# Recognition of a DUF1330 domain by a helical minibinder

The surface that the binder covers on this target, a DUF1330 domain-containing protein from Pseudovibrio, consists of a helical stretch, a neighboring strand and the loop that follows it. It mixes exposed nonpolar side chains with polar and charged groups. The binder has 77 residues arranged in three helices.

Target sequence: MTQEEENTAVYAIVQLSIHDVDRYFNDYSAHLGSISARHGVERIAVSQHPDVIEGTYQKENTLILKFASRAVFDAWYNDPEYQPYKKIRHSVTDPNASTIVVLPAFQG

Starting binder sequence: MSKEEYKRYERMNEKGYEVAEKAKTKEDMAGLLKLVKQMHSAFIATLRRLGMKKEAKEQKKIAKKKVKELRKKLAAS

In silico complex, binder last:
Amino acid sequence: MTQEEENTAVYAIVQLSIHDVDRYFNDYSAHLGSISARHGVERIAVSQHPDVIEGTYQKENTLILKFASRAVFDAWYNDPEYQPYKKIRHSVTDPNASTIVVLPAFQG
Amino acid sequence: MSKEEYKRYERMNEKGYEVAEKAKTKEDMAGLLKLVKQMHSAFIATLRRLGMKKEAKEQKKIAKKKVKELRKKLAAS
Repeated sequence: MTQEEENTAVYAIVQLSIHDVDRYFNDYSAHLGSISARHGVERIAVSQHPDVIEGTYQKENTLILKFASRAVFDAWYNDPEYQPYKKIRHSVTDPNASTIVVLPAFQG
Repeated sequence: MSKEEYKRYERMNEKGYEVAEKAKTKEDMAGLLKLVKQMHSAFIATLRRLGMKKEAKEQKKIAKKKVKELRKKLAAS
């Protein structure tokens, strides 16, 4: 692992098919403010209805989140305080139509 | 966009403002307000791209009102 890889930002592309909107907001989103702030999670794009230019896409909630590094993403995703909320998110989304993928930023 | 889809996205944004209003801390309220503002702006942009200008104007009025109300509550708390 190089120093540039350790300092390279990563983007999480998040697609969520939400089937219980009330629980998603009340029990999940409402509780994430301090956890996200602690890890410096940056929400750089969000759409409830992404514009599909080409191909098949289920028109689901899509977010792009930026993290300072892969290690920061891992620290957030594995934060013990986040785990109960992660389980709630899983219970209110369809696993067959929901994904999280992580990409590194270009170093140039 | 169907009427059912429009109402679903409208309800999602309404729920976001409701939860932000009832947040237990200033930090949670501010974070939720930022999220729902971003979601609502994206919804409005989608409506404009689809040629639904009347609906986009209506949703922008709702967003301005809700953001103003919640900013007042943040300042008061």

All structures and binding changes here are computed by a model, and none is measured. At each step a script makes one or more substitutions in the running best, initially the starting binder, and the variant is compared with that design. Substitutions always refer to binder positions.

## 1. p.Leu35Lys

Predicted binding with p.Leu35Lys worsens. Leu35, in the binder's second helix, rests against target Arg43, whereas the lysine variant cannot be placed reliably on the target. Leucine can lie along the hydrocarbon part of an arginine side chain. Lysine probably gives up that nonpolar fit and also brings like charges together. The starting binder remains the running best.

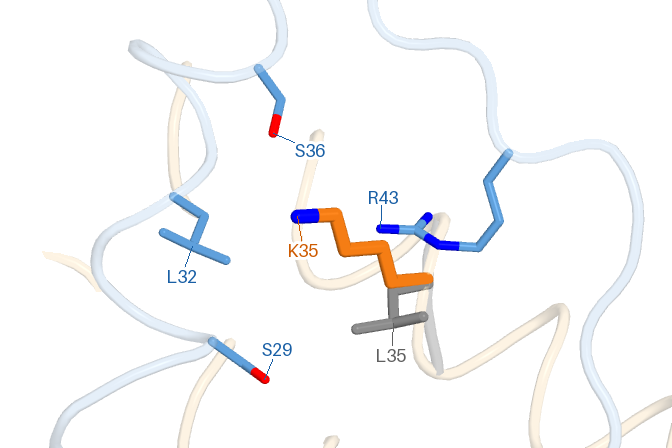
The p.Leu35Lys variant is laid onto the earlier pose near target Ser29, Leu32, Ser36 and Arg43, with the old side chain gray, the new one orange and target residues blue. Throughout, dashed lines are the polar contacts of just the one model drawn; the discussion ignores those that don't recur across predictions.

## 2. p.Tyr9Leu + p.Ala42Ile

For p.Tyr9Leu + p.Ala42Ile, the computed effect on binding is unfavorable. Tyr9, in the first helix, lies against target Gln48 and His49 and hydrogen-bonds to the Gln48 backbone. Ala42, in the second helix, grazes target Val46. The variant has no dependable docked structure. Leucine cannot supply tyrosine's hydrogen bond and isoleucine may crowd the strand, so either could be responsible. Neither is kept.

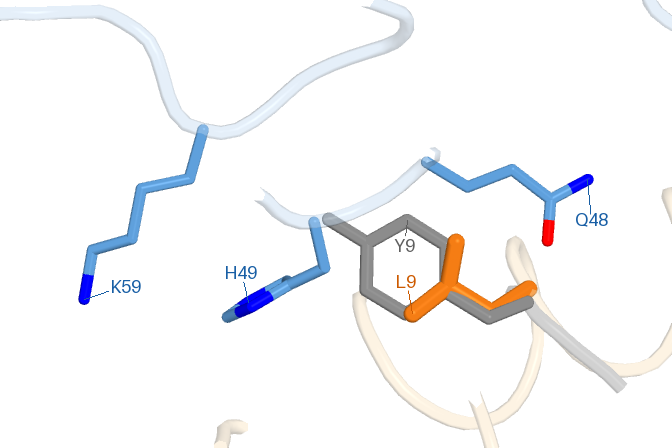
The p.Tyr9Leu site is shown with target Gln48, His49 and Lys59.

## 3. p.Lys15Trp + p.Phe43Thr

In the presence of p.Lys15Trp + p.Phe43Thr, modelled binding appears diminished. Binder Lys15, in the first helix, meets target Phe25 and forms a salt bridge with target Asp22. Binder Phe43, in the second helix, brushes target Gln48. The model finds no convincing placement for the variant. Tryptophan forfeits the charge pairing, while threonine removes a large nonpolar group and favors helices less. Both are dropped.

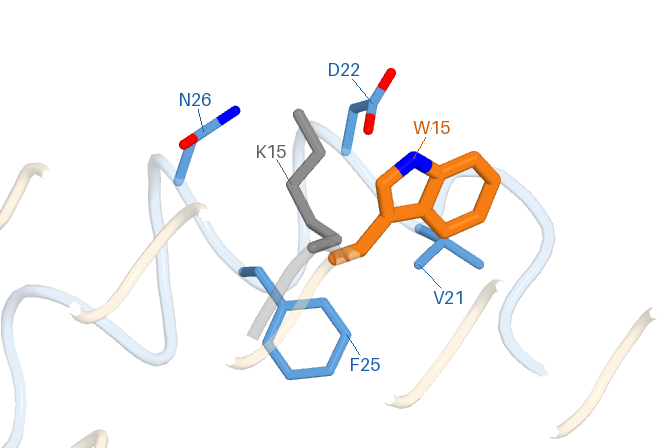
The p.Lys15Trp site appears beside target Val21, Asp22, Phe25 and Asn26.

## 4. p.Lys34Glu

Predicted affinity after p.Lys34Glu is greatly improved. Lys34, in the binder's second helix, has no sustained contact with the target, and the new glutamate only skims target Arg43. So light a contact suggests an electrostatic explanation: a positive charge near the arginine becomes a negative one, and charges interact without close packing. The Glu34 variant becomes the running best.

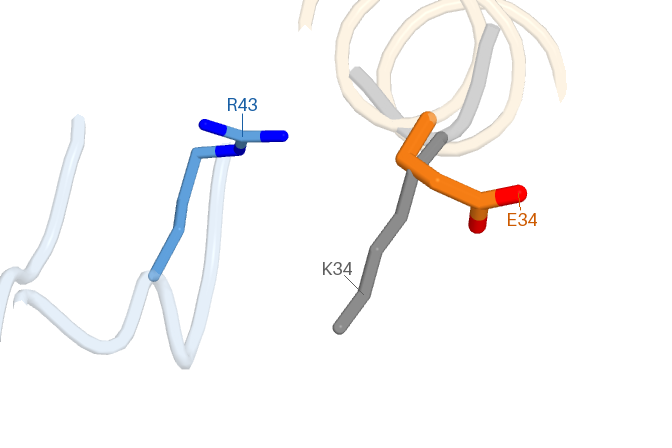
The p.Lys34Glu site is drawn with target Arg43.

## 5. p.Asp28Leu + p.Leu35Gln

Computed binding with p.Asp28Leu + p.Leu35Gln worsens sharply. Asp28, early in the binder's second helix, sits against target Ala30 and His31 and hydrogen-bonds to the backbone of target Gly33. Binder Leu35 leans on target Arg43. With both replaced, the binder's position becomes uncertain. The pair puts a nonpolar group where a hydrogen bond was and a polar group where leucine fitted, and either mismatch could matter. It is discarded.

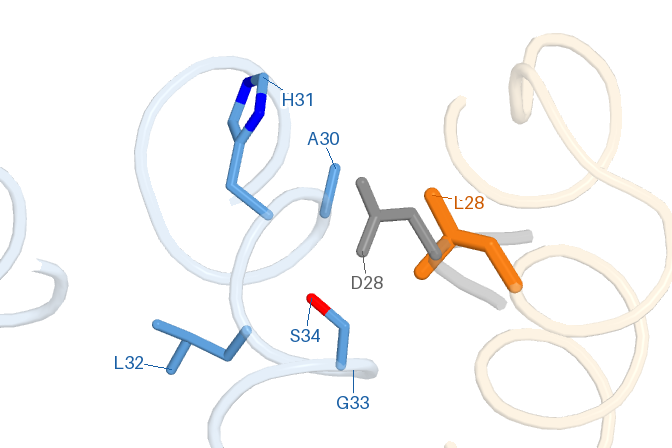
The p.Asp28Leu site is shown with target residues Ala30 through Ser34.

## 6. p.Lys15Arg + p.Val19Tyr

The pair p.Lys15Arg + p.Val19Tyr has an unfavorable predicted effect on binding. Both positions lie in the binder's first helix. Arginine keeps the positive charge at 15, yet it loses the salt bridge to target Asp22 and only grazes that residue and target Phe25. Val19 touches target Phe25 and Asn26, while tyrosine retains only Asn26. The larger side chains seem to fit this face less closely, and the running best is unchanged.

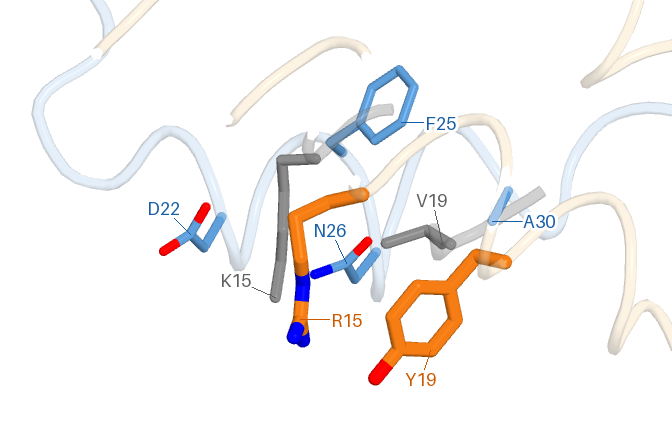
The p.Lys15Arg + p.Val19Tyr sites appear with target Asp22, Phe25, Asn26 and Ala30.

## 7. p.Gln38Lys + p.Phe43Trp

With p.Gln38Lys + p.Phe43Trp present, modelled binding appears much diminished. Gln38, in the binder's second helix, hydrogen-bonds to target Arg43, and binder Phe43 lightly touches target Gln48. No trustworthy complex emerges for the variant. Lysine replaces the arginine's neutral partner with a like charge, and tryptophan may be too bulky for its site. Their effects cannot be separated, and neither is retained.

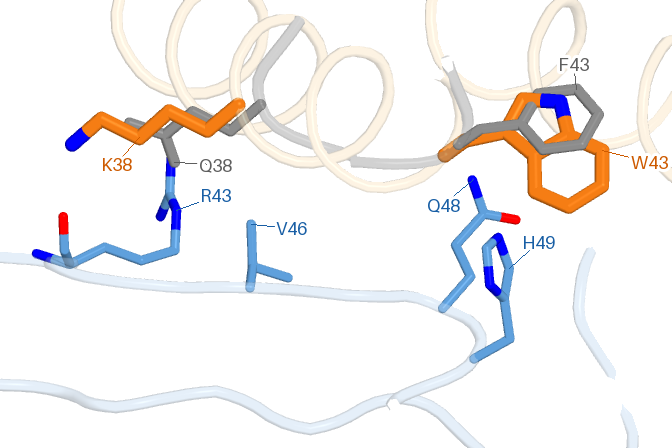
The p.Gln38Lys + p.Phe43Trp variant is laid onto the earlier pose beside target Arg43, Val46, Gln48 and His49.

## 8. p.Asn13Phe + p.Arg49Tyr

Expected affinity after p.Asn13Phe + p.Arg49Tyr is greatly reduced. Asn13, in the binder's first helix, hydrogen-bonds to target Gln48. Arg49, in the second helix, forms a salt bridge with target Asp51. The variant settles into no reliable arrangement. Phenylalanine lacks the amide and tyrosine lacks the charge, so the likely cost is the loss of polar pairing with the target's loop. Both are set aside.

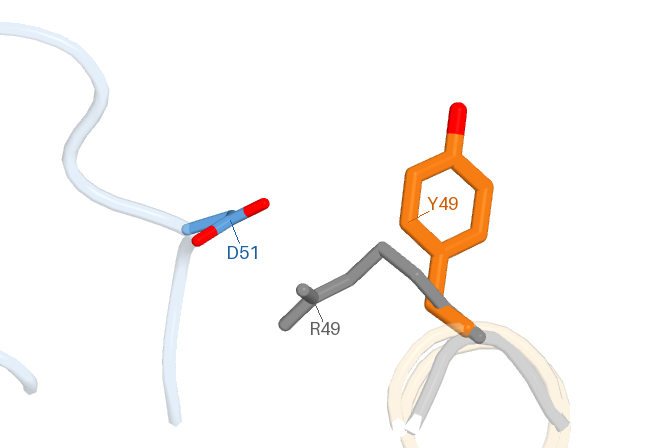
The p.Arg49Tyr site is shown near target Asp51, with the variant laid onto the earlier pose.

## 9. p.Val19Ala + p.Lys53Leu

Predicted binding with p.Val19Ala + p.Lys53Leu improves markedly. Despite its smaller size, binder Ala19 keeps valine's contacts with target Phe25 and Asn26. Position 53, in the third helix, makes no lasting target contact as either lysine or leucine. Elsewhere, binder Asp28 gains a hydrogen bond to the backbone of target Ser34.

Alanine favors helices and may let the two proteins settle closer, which would also fit the result with tyrosine in step 6. Leu53 could contribute indirectly, however, so the credit stays with the pair. Both join Glu34 in the running best.

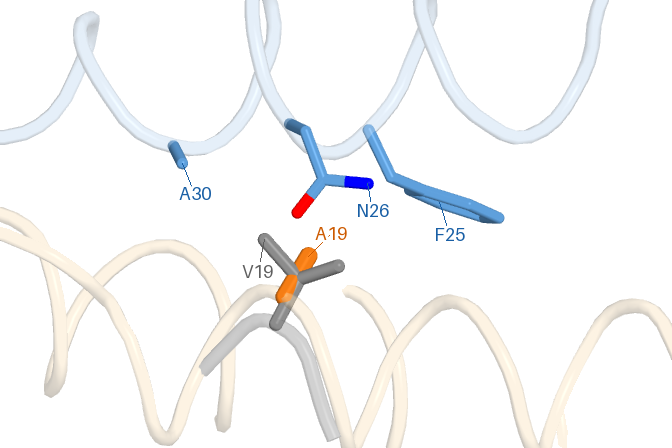
The p.Val19Ala site is drawn with target Phe25, Asn26 and Ala30.

## 10. p.Leu32Trp + p.Ala42Gln

For p.Leu32Trp + p.Ala42Gln, the computed effect on binding is strongly unfavorable. In the binder's second helix, Leu32 nestles against target Phe25, Ser29 and Ala30, and Ala42 now meets target Ser47. The model cannot seat the variant with confidence. Both replacements add bulk where the surfaces already touch, so crowding is a plausible cause, as with isoleucine at 42 in step 2. The pair is dropped.

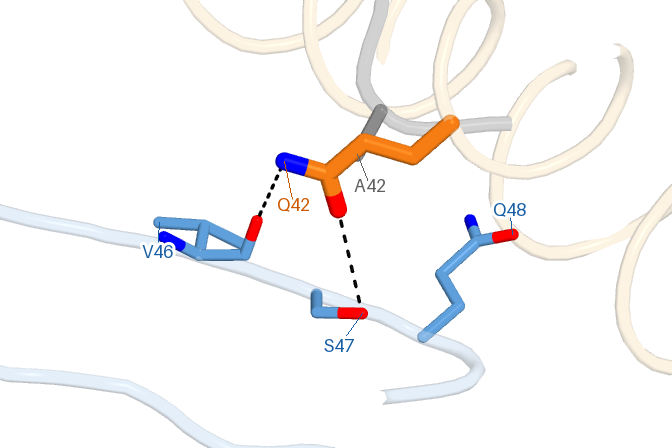
The p.Ala42Gln site appears with target Val46, Ser47 and Gln48.

## 11. p.Glu58Lys

In the presence of p.Glu58Lys, modelled binding appears essentially unaffected. Position 58 lies in the binder's third helix, and neither side chain keeps contact with the target. Unlike the charge reversal beside target Arg43, this one seems too remote to matter. The running best retains Glu58.

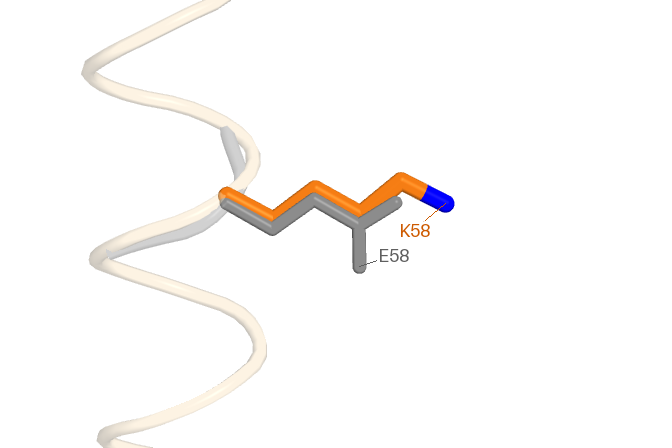
The p.Glu58Lys site is shown, with no target residue close enough to draw.

## 12. p.Gly16Val + p.Gln38Lys

Predicted affinity after p.Gly16Val + p.Gln38Lys is much reduced. In the binder's first helix, Val16 presses against target Phe25, which glycine only grazes. Lys38 still hydrogen-bonds to target Arg43, now at the backbone, and lies against Arg43 and Val46. Binder Gly31 gains a backbone hydrogen bond to target Arg43, and binder Arg49 gains packing against target Asp51.

Along the target's helix, however, binder Ala19 loses Asn26, Glu27 loses Gly33 and Leu32 loses Phe25. Valine may wedge the helices apart, or lysine may sit poorly beside the arginine, as suspected in step 7. New contacts need not mean a better fit, and neither substitution is kept.

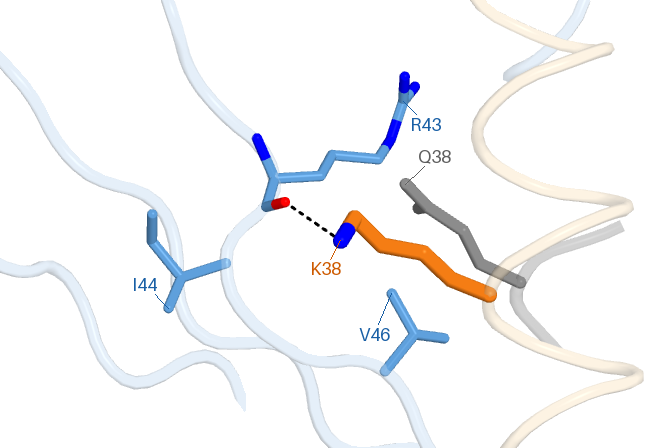
The p.Gln38Lys site is drawn with target Arg43, Ile44 and Val46.

## 13. p.Ala23Gly

Computed binding with p.Ala23Gly worsens considerably. Ala23 sits in the loop between the binder's first two helices and just reaches target Ala30. Glycine loses that touch, although binder Arg49 gains packing against target Asp51. So small a contact hardly explains the size of the effect. The methyl group may also help shape the loop, which glycine would leave more flexible. Ala23 stays.

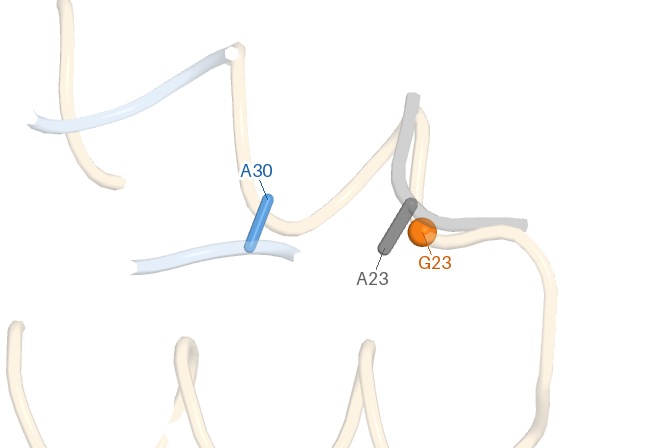
The p.Ala23Gly site appears beside target Ala30.

## 14. p.Glu5Tyr + p.Glu34Lys

The pair p.Glu5Tyr + p.Glu34Lys has a strongly unfavorable predicted effect on binding. Position 5, in the binder's first helix, holds no steady target contact with either residue. Lys34 skims target Arg43 much as glutamate does, and binder Ala42 loses its contact with target Ser47. Restoring lysine undoes step 4, which supports the electrostatic reading, though Tyr5 may share the blame. The running best keeps both glutamates.

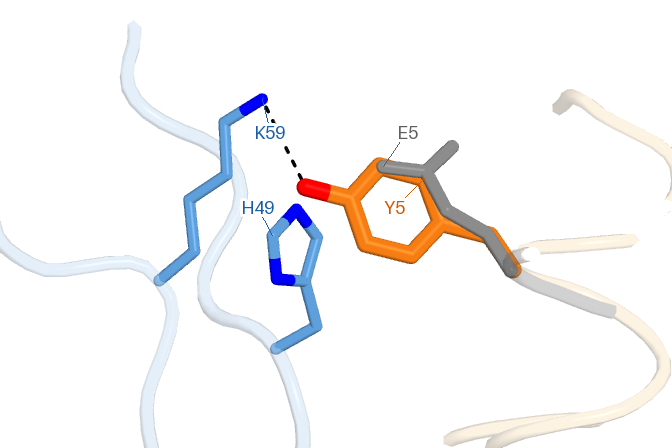
The p.Glu5Tyr site is shown with target His49 and Lys59.

## 15. p.Asp28Ala + p.Met39Ala

With p.Asp28Ala + p.Met39Ala present, modelled binding appears diminished. Binder Ala28 still touches target Ala30, but gives up His31 and the hydrogen bonds to the Gly33 and Ser34 backbone. Binder Met39 spans target Phe25, Val46 and Gln48, and alanine no longer reaches Phe25. Binder Ala19 also loses target Asn26, and binder Glu27 loses target Gly33 and Ser34. Shortening these second-helix side chains apparently loosens the hold on the target's helix. Neither change is adopted.

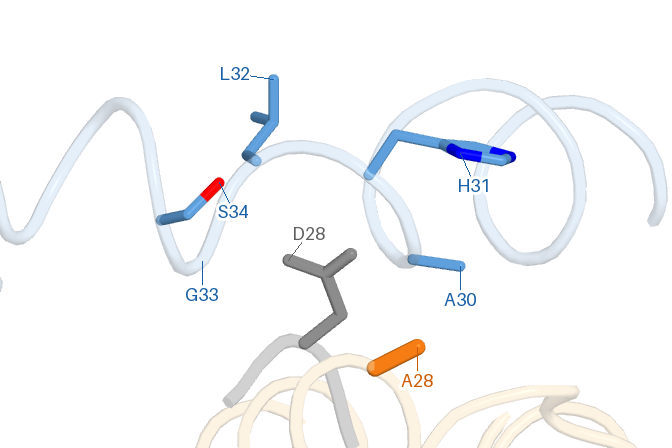
The p.Asp28Ala site is drawn with target residues Ala30 through Ser34.

## 16. p.Ala23Asp

Expected affinity after p.Ala23Asp is sharply reduced. Like glycine, aspartate in this binder loop loses the light contact with target Ala30, and this time binder Asp28 loses its Ala30 contact too. Since removing the methyl group and adding a charge to it both carry a cost, the loop seems to need a small nonpolar side chain to sit well. Ala23 is retained.

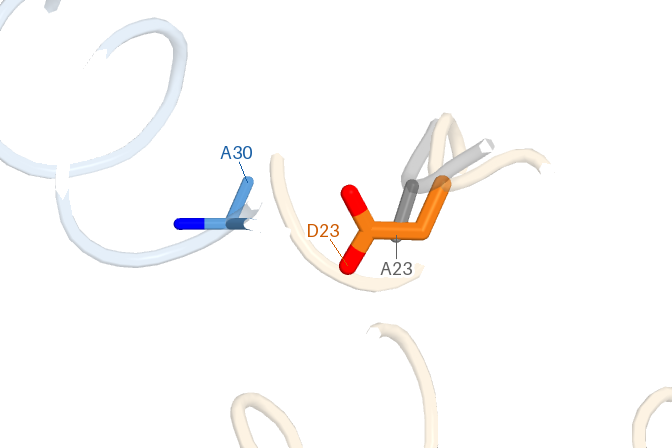
The p.Ala23Asp site is shown next to target Ala30.

## 17. p.Arg11Tyr + p.Asp28Asn

Predicted binding with p.Arg11Tyr + p.Asp28Asn improves. Arg11, in the binder's first helix, has no steady target partner, whereas tyrosine rests against target Val21. Asn28 preserves aspartate's contacts with target Ala30 and His31 and its hydrogen bonds to the Gly33 and Ser34 backbone, so these do not require a charge.

The first helix also redistributes its contacts. Binder Arg8 gains a hydrogen bond to the backbone of target Ile18, while binder Met12 loses target Phe25 and Gln48, and binder Lys15 loses Phe25. Covering Val21 with a ring is a plausible benefit, but neither substitution is tested alone. Both enter the running best.

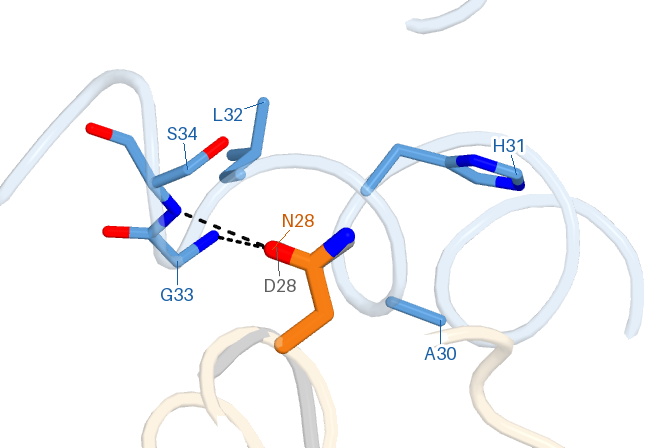
The p.Asp28Asn site appears with target residues Ala30 through Ser34.

## 18. p.Glu27Leu

For p.Glu27Leu, the computed effect on binding is strongly unfavorable. Glu27, near the start of the binder's second helix, lies against target Gly33 and Ser34. Leucine keeps no stable target contact, and the binder shifts its position. Glutamate probably suits this small, polar patch better than a branched hydrocarbon does, and may help keep the binder aligned. Glu27 stays.

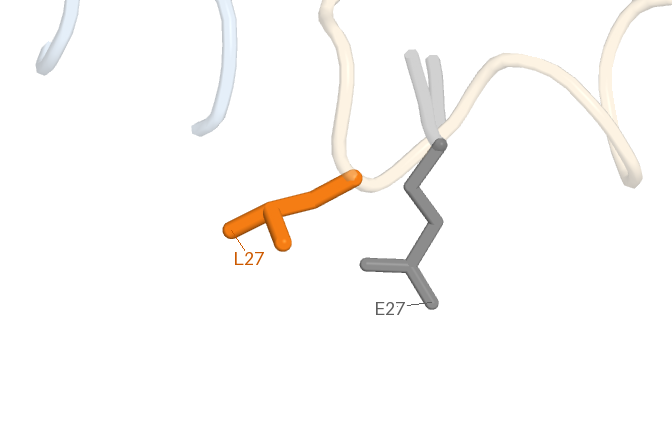
The p.Glu27Leu site is shown with the earlier binder laid onto the new pose and no target residue close enough to draw.

## 19. p.Lys15His + p.Arg49Phe

In the presence of p.Lys15His + p.Arg49Phe, modelled binding appears greatly diminished. Binder Lys15 now lies against target Val21, and binder Arg49 touches target Asp51 and forms a salt bridge with it. The variant's placement is unresolved. As in step 8, a ring at 49 removes the charge pairing, while histidine may match lysine's reach poorly. Neither substitution is carried forward.

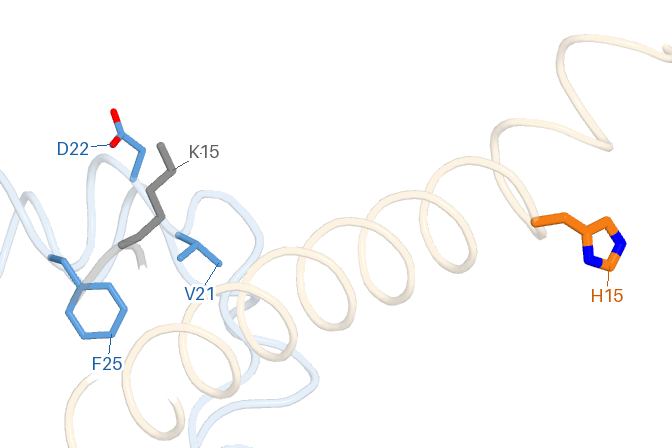
The p.Lys15His site is shown near target Val21, Asp22 and Phe25, with the variant laid onto the earlier pose.

## What the target asks of a binder

The overall best is the design from step 17, carrying p.Arg11Tyr + p.Val19Ala + p.Asp28Asn + p.Lys34Glu + p.Lys53Leu. Its predicted binding is far better than the starting binder's, and its interface is modelled with confidence.

Final binder sequence: MSKEEYKRYEYMNEKGYEAAEKAKTKENMAGLLELVKQMHSAFIATLRRLGMLKEAKEQKKIAKKKVKELRKKLAAS

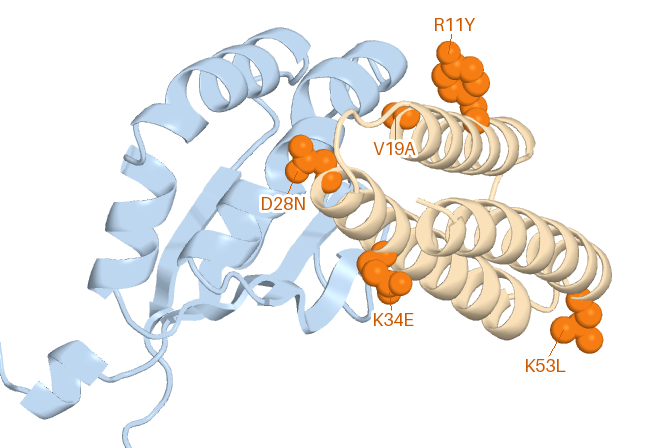
The final complex shows the target in pale blue and the binder in pale orange, with side chains that differ from the start as orange spheres.

Along the target's helix, the predictions favor close nonpolar packing. Binder Tyr11, Met12 and Lys15 gather around target Val21, while binder Ala19, Leu32 and Met39 cover target Phe25. Small residues are favored at binder positions 16, 19 and 23. By target Gly33 and Ser34, the preference is for binder Glu27 and a short hydrogen-bonding side chain at 28, either asparagine or aspartate.

Around target Arg43, the predictions favor binder Leu35 for packing, Gln38 for hydrogen bonding and Glu34 for its opposite charge. Binder Ala42 stays small beside the strand. On the following loop, binder Tyr9 meets target Gln48 and His49, binder Asn13 hydrogen-bonds to Gln48, and binder Arg49 pairs with target Asp51.

The predictions disfavor lysine near target Arg43, added bulk where the surfaces already meet, and nonpolar replacements for polar partners. The evidence is most direct at binder positions 23, 27, 34 and 35, where single substitutions isolate the effect. The other preferences rest on paired substitutions or modelled contacts and are less certain.